# A nanobody against a bacterial O-methyltransferase

Target, a bacterial O-methyltransferase (possibly one domain of it): MDSLEASKAELEQFGTSIDLLFLDSERSEYPAWWNQIRRVLRPGGLLIVDNVISHQEEVAPFSALIDSEKGYTLSLVPVGKGELLAVKAQI

Starting nanobody, numbered sequentially along the chain: QVQLQESGGGLVQAGGSLRVSCAASGRTSRIGTMAWFRQAPGKEREFLAAMNRRGRTKYGDSVRGRFTISRDYAKNSVDLQLDGLRPEDTAVYYCAALLLPFLLVGEEFYEYWGQGTQVTVSS

Here is the predicted structure of the unmutated complex.
């Protein structure tokens, strides 16, 4: 399982090979990273966005972006500061 | 920031109907879920219904079949139709917003709240 805690520069270095991507960085920057996130995440791969309940204002643009994207299934772990899970569709 | 304003409360006789509306303003594109709660005097706030931006809905057990949440595109609002009203439905009705698209029933998840609208059901 290949996993990455990301910055934008690190995302640009990877091909399409990541099984698990954990975002625990500058939440306001995540929407700008979306094209790279989609590229690096393998079909069936898991995106985890940390602190989504505690920092709703900062993550809301990104959560809306993912929610509008075909091919991703969203769920929420509503414990603690909250984790948003997005599974990229297999194909 | 998001601001919520309820309207449509009032006095109604038992068995009657009422529609309450919630208008959202500000950064409304960030809203993932809109919900209705109520609080009767001396009671805890109770979840009634929620709708996410994809149109999926959830209802509290006590109001299932009697209350209907819907989006009113003409008013740009999320409404709650209250049918078959009983004196026990007397409460302040609150609109709430969650910036995630999940149908959560816990009031603690909702970041934005309106000031409430009073619904009074006479016998």
């Amino acid at each position: 399982m290949d996993s990455l805690e990301a910055s934008k520069a690190e995302l640009e270095q990877f091909g399409t090979s990541i099984d698990l991507l954990f975002l625990d960085s500058e939440r306001s920057e995540y929407p700008a990273w979306w094209n790279q996130i989609r590229r690096v995440l393998r079909p069936g791969g898991l995106l985890i966005v940390d602190n989504v309940i505690s920092h709703q204002e900062e993550v809301a643009p990104f959560s809306a972006l993912i929610d509008s994207e075909k091919g991703y299934t969203l769920s929420l772990v509503p414990v603690g500061k909250g984790e948003l899970l997005a599974v990229k569709a297999q194909i | 920031q998001v601001q919520l304003q309820e309207s449509g409360g009032g006095l109604v006789q038992a068995g009657g109907s009422l529609r309450v509306s919630c208008a959202a303003s500000g950064r409304t594109s960030r809203i993932g879920t809109m919900a209705w709660f109520r609080q009767a005097p001396g009671k805890e706030r109770e979840f009634l219904a929620a709708m996410n931006r994809r149109g999926r809905t959830k209802y509290g057990d006590s109001v299932r079949g009697r209350f209907t949440i819907s989006r009113d595109y003409a008013k740009n609002s999320v409404d709650l139709q209250l049918d078959g009203l009983r004196p026990e439905d007397t409460a302040v009705y609150y609109c709430a917003a969650l910036l995630l698209p999940f149908l959560l029933v816990g009031e603690e998840f909702y970041e934005y709240w309106g000031q409430g609208t009073q619904v009074t059901v006479s016998s």

All structures here are models, and all binding effects are predictions made from them rather than measurements.

## CDR3 and neighboring CDR2

Q: What happens when the starting binder receives F102Y and Y112E, both in CDR3?

A: Computed binding goes down sharply. Binder Phe102 originally rests on the target's strand residues Leu74, Ser75, Leu76 and Leu84, while binder Tyr112 hydrogen-bonds to target Glu57. A hydroxyl may suit the leucine patch poorly, and a glutamate may repel Glu57, but the variant cannot be placed reliably enough to tell.

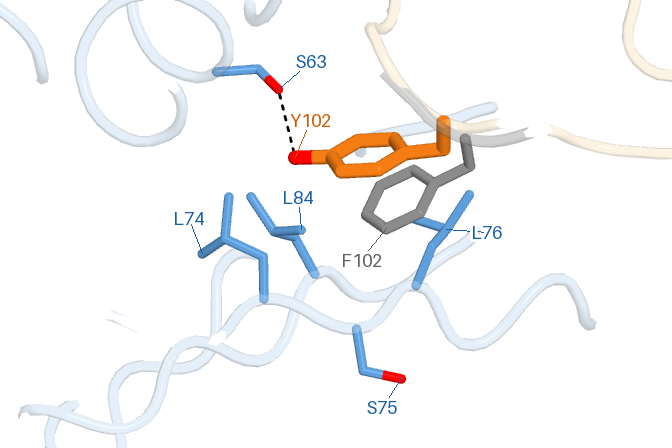
F102Y near target Leu74, Leu76 and Leu84, with the old side chain gray, the new one orange and target residues blue. Dashes in these pictures mark polar contacts in a single prediction; the text counts only contacts that most of the models share.

Q: How does the starting design respond to L99E and L104I in CDR3?

A: The calculation strongly disfavors the pair. Binder Leu99 lies against target Gln56 and Glu57, and binder Leu104 against target Leu76. Placing one acid beside another is a plausible cost, though no dependable structure emerges.

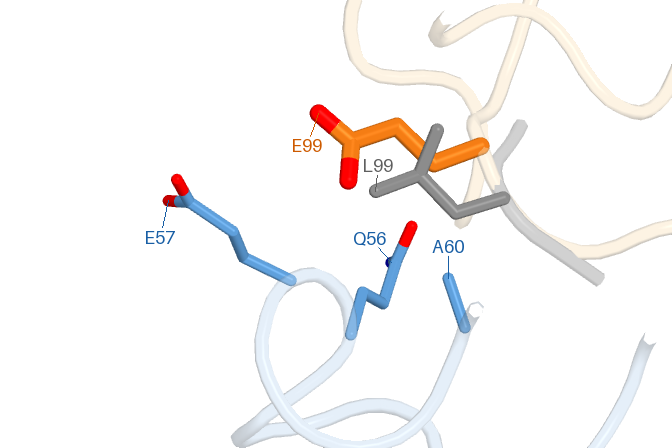
L99E beside target Gln56, Glu57 and Ala60.

Q: What about L98Q with L100F, also in CDR3?

A: This variant is predicted to weaken binding greatly. Binder Leu98 only grazes target Gln56, whereas binder Leu100 nestles against target Val52. A rigid ring might crowd that site, but the binding geometry is too uncertain to show it.

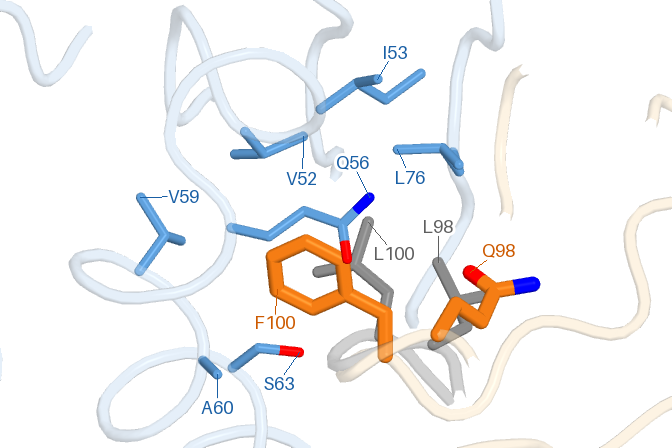
L100F and L98Q with target Val52, Ile53 and Gln56.

Q: What if L100F is paired with R54Y in CDR2?

A: By the model, this is far less likely to bind, and its position on the target is unresolved. Tyrosine removes the binder arginine that hydrogen-bonds to the backbone of target Asp67. L100F is common to both of these setbacks, which makes it a suspect without isolating it.

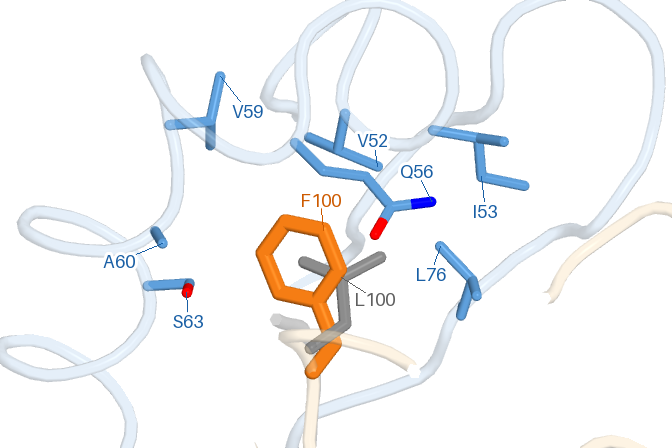
L100F among target Val52, Ile53 and Gln56.

Q: How do R53P in CDR2 and F102V in CDR3 fare?

A: Computed binding drops steeply, leaving no trustworthy arrangement. Binder Arg53 originally touches target Ala64, and proline could distort its loop. Valine probably covers less of the target's leucine patch than Phe102 does. The starting sequence remains the best design so far.

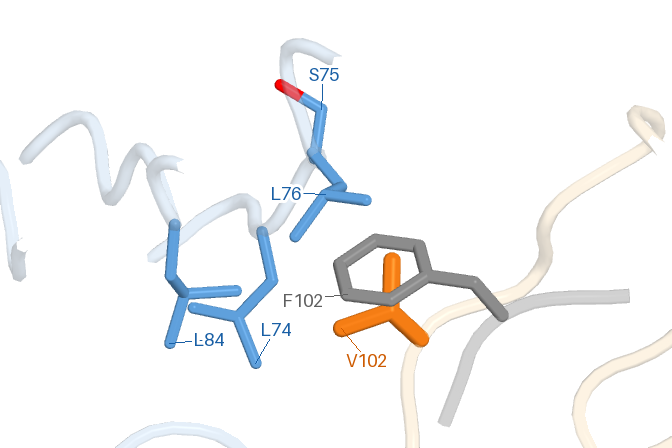
F102V facing target Leu74, Ser75, Leu76 and Leu84.

## Around the target's Gln56 and Glu57

Q: What follows from R30T in CDR1 and E111Y in CDR3?

A: Computed binding goes up, and both replacements are carried forward. Binder Thr30 keeps contact with target Ala60 but gives up the arginine's contact with Pro61 and its bonds to Glu57. Binder Arg27 takes over the salt bridge. Where binder Glu111 merely brushed target Gln56, tyrosine lies against both Gln56 and Glu57. Added surface and less negative charge may help, though the two replacements' contributions cannot be separated here.

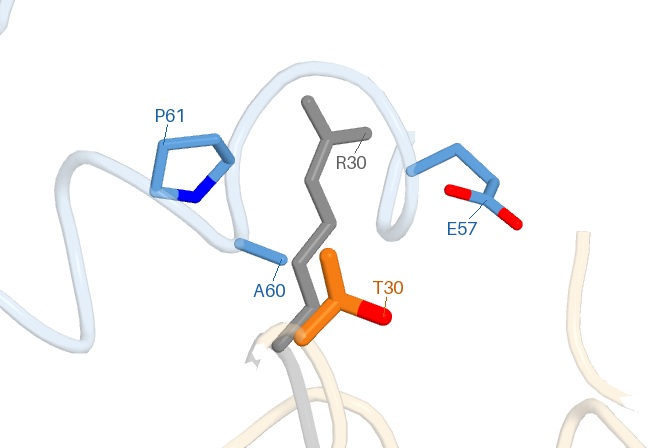
R30T near target Glu57, Ala60 and Pro61.

Q: Building on that design, what do R53L and Y111N do?

A: They are predicted to weaken binding substantially and are discarded. Binder position 53 makes only glancing contact before and after, but Asn111 loses the ring's packing on target Gln56 and Glu57. The binder's Arg27 salt bridge and Thr30 contact also vanish, and its Leu100 shifts from target Leu76 toward Gln56, suggesting a wider disturbance.

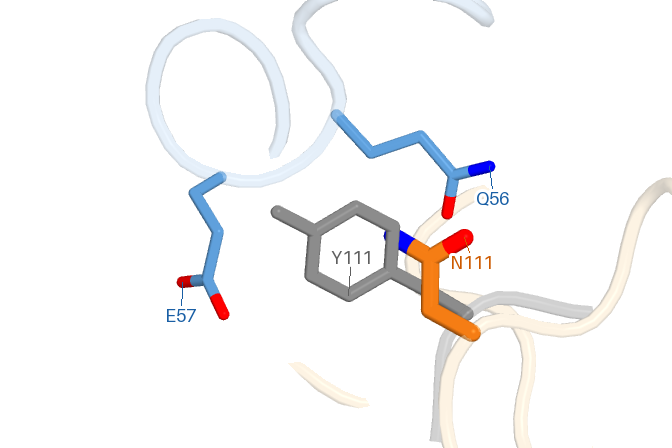
Y111N beside target Gln56 and Glu57.

## Along the target's loops and strands

Q: What is the effect of K58E in CDR2 with F109Y in CDR3?

A: The calculation favors this variant, which becomes the best design so far. Binder position 58 has no lasting target contact with either side chain. Binder Tyr109 preserves the packing on target Ile53 and Pro78 and the backbone hydrogen bond to Gln56, and adds a hydrogen bond to Pro78's backbone. Binder Leu100 also trades target Leu76 for Ile53 and Gln56. The new hydroxyl is a likely explanation, but K58E may contribute indirectly.

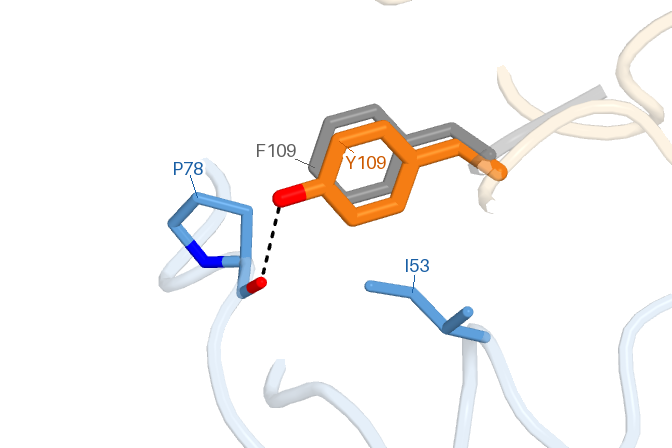
F109Y with target Ile53 and Pro78.

Q: How does that design take L100H and F102D?

A: It becomes much less likely to bind, by the model, and finds no convincing placement. Binder Leu100 had been tucked against target Val52, Ile53 and Gln56, and Phe102 against the leucine patch. Burying polar groups there, especially a charged aspartate, probably costs too much lost hydration.

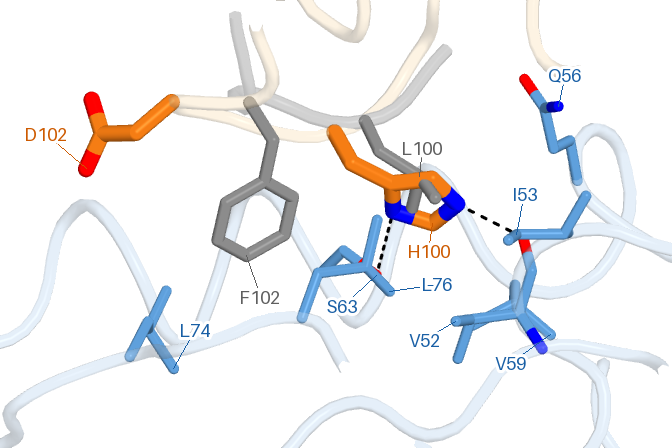
L100H and F102D near target Val52, Ile53, Leu74 and Leu76.

Q: What comes of L99T together with Y109W?

A: Computed binding falls a long way. Threonine shortens the binder side chain resting on target Gln56 and Glu57, while tryptophan enlarges the ring beside target Pro78 and removes its hydroxyl. Without a reliable structure, the cause stays open.

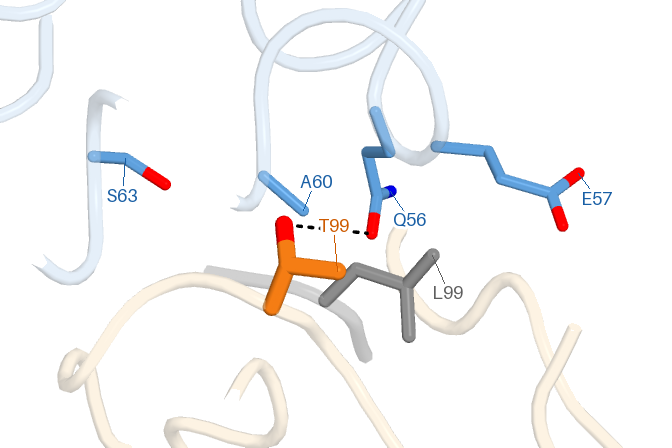
L99T near target Gln56, Glu57, Ala60 and Ser63.

Q: And R53T combined with L100H?

A: This pair is heavily disfavored by the calculation. Binder His100 hydrogen-bonds to target Ser63 and the Val52 backbone, and touches Gln56 and Val59. However, it gives up leucine's packing on Val52 and Ile53, and binder Tyr109 also leaves Ile53. Binder Thr53 loses the salt bridge that Arg53 now makes with target Asp67. The new hydrogen bonds apparently cannot repay these combined losses.

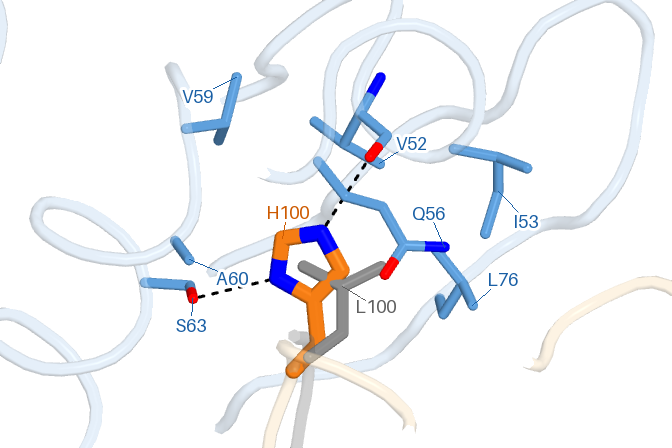
L100H among target Val52, Ile53, Gln56, Val59 and Ser63.

## The helical face and the flanks of CDR3

Q: What does R54N do alone?

A: Computed binding is essentially unchanged, and arginine is retained. Binder Arg54 engages target Asp67 through a salt bridge and a hydrogen bond to its backbone. Asparagine still hydrogen-bonds to Asp67, so a neutral polar contact seems sufficient. Binder Leu100 slips from target Ile53 and Gln56 to Leu76 without evident cost.

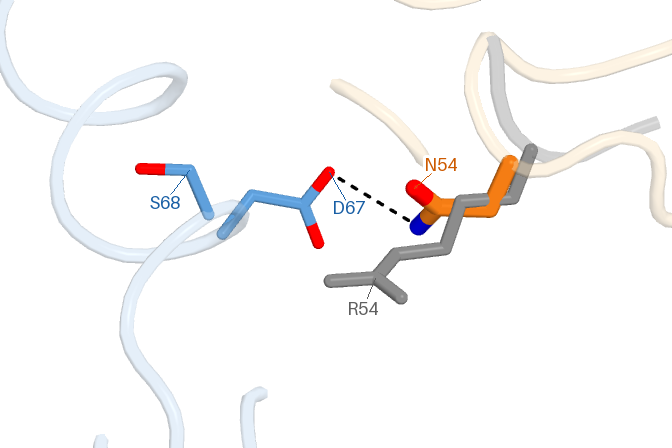
R54N near target Asp67 and Ser68.

Q: What happens with T30G and L98F?

A: They are predicted to weaken binding and are set aside. Binder Gly30 hardly reaches target Ala60. Binder Phe98 gains packing on target Gln56 and Leu76, but Tyr109 loses its backbone hydrogen bond to Gln56, and Leu100 pulls away from Ile53 and Gln56. The larger ring may displace its neighbors, or glycine may loosen CDR1.

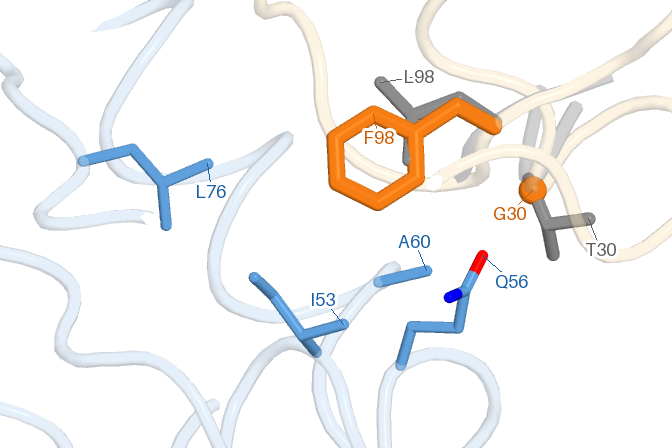
L98F and T30G with target Ile53, Gln56, Ala60 and Leu76.

Q: What is the result of Y111G alone?

A: Computed binding goes down, so tyrosine stays. Binder Gly111 has no side chain to lay against target Gln56 and Glu57. This supports a real role for the ring in the modelled interface, beyond simply removing the original acid.

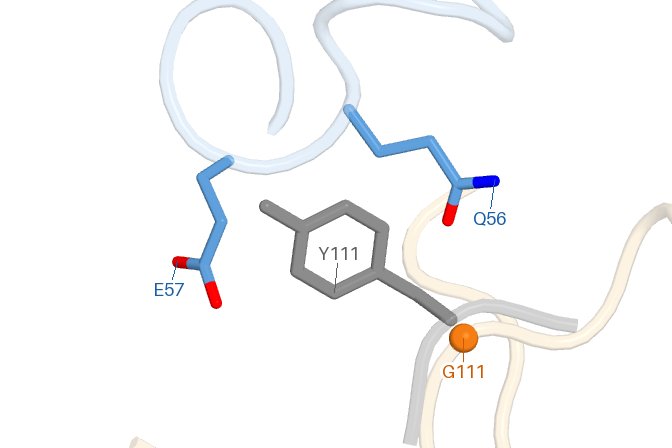
Y111G beside target Gln56 and Glu57.

Q: What about Y109W by itself?

A: By the model, the variant is far less likely to bind, and it is dropped. Binder Trp109 still rests on target Ile53 and Pro78, but the hydrogen bonds to Gln56 and Pro78 disappear. Binder Leu100 shifts toward target Leu76, as it did harmlessly with R54N, so the lost bonds are the likelier cause. This replacement could also account for the earlier result with L99T.

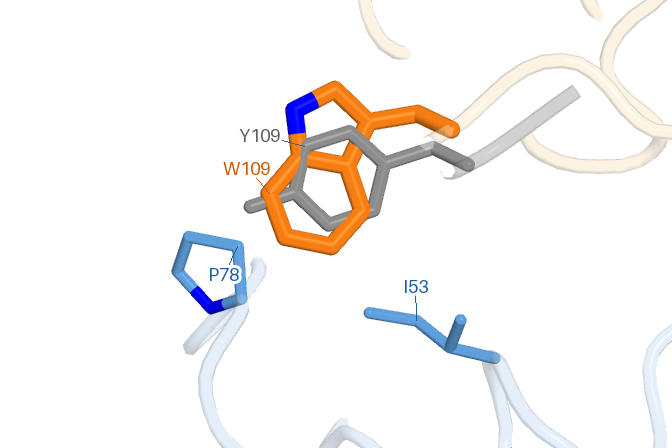
Y109W against target Ile53 and Pro78.

Q: How does S29F in CDR1 fare?

A: It is predicted to strengthen binding and is kept. Binder Ser29 makes no sustained contact, whereas phenylalanine settles on target Pro61. Aromatic faces pair well with proline rings, which plausibly explains the gain. Binder Leu99 also acquires a backbone hydrogen bond to target Ser63.

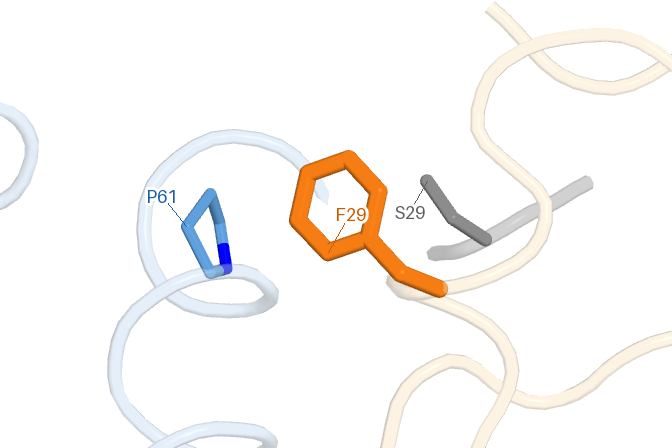
S29F next to target Pro61.

## What the target asks of a binder

The best design overall carries S29F, R30T, K58E, F109Y and E111Y. Its computed binding is far above the starting design's, although its modelled interface is only moderately certain.

Final sequence: QVQLQESGGGLVQAGGSLRVSCAASGRTFTIGTMAWFRQAPGKEREFLAAMNRRGRTEYGDSVRGRFTISRDYAKNSVDLQLDGLRPEDTAVYYCAALLLPFLLVGEEYYYYWGQGTQVTVSS

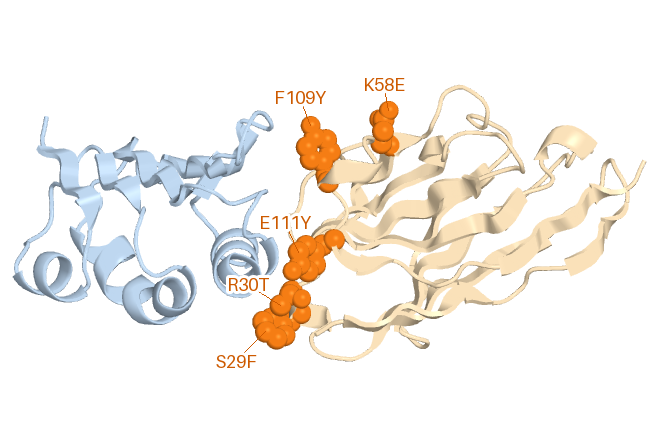
The final complex, with the target pale blue, the binder pale orange and side chains that differ from the start as orange spheres.

The predictions favor a hydrophobic CDR3 core: binder Leu100 against target Val52 and Ile53, Phe102 and Leu104 on the leucine-rich strands, and Leu99 along the helix. Evidence for these positions comes only from paired replacements. Around that core, they favor suitably sized aromatics: binder Phe29 on target Pro61, Tyr111 on Gln56 and Glu57, and Tyr109 on Ile53 with a hydrogen bond to the Pro78 backbone.

The target's acids take polar partners in the model. Glu57 pairs with binder Arg27 and Tyr112, and Asp67 with binder Arg53 and either arginine or asparagine at 54. The predictions argue most directly against tryptophan at binder position 109 and glycine at 111, and more tentatively against polar groups in the hydrophobic core or acids near target Glu57.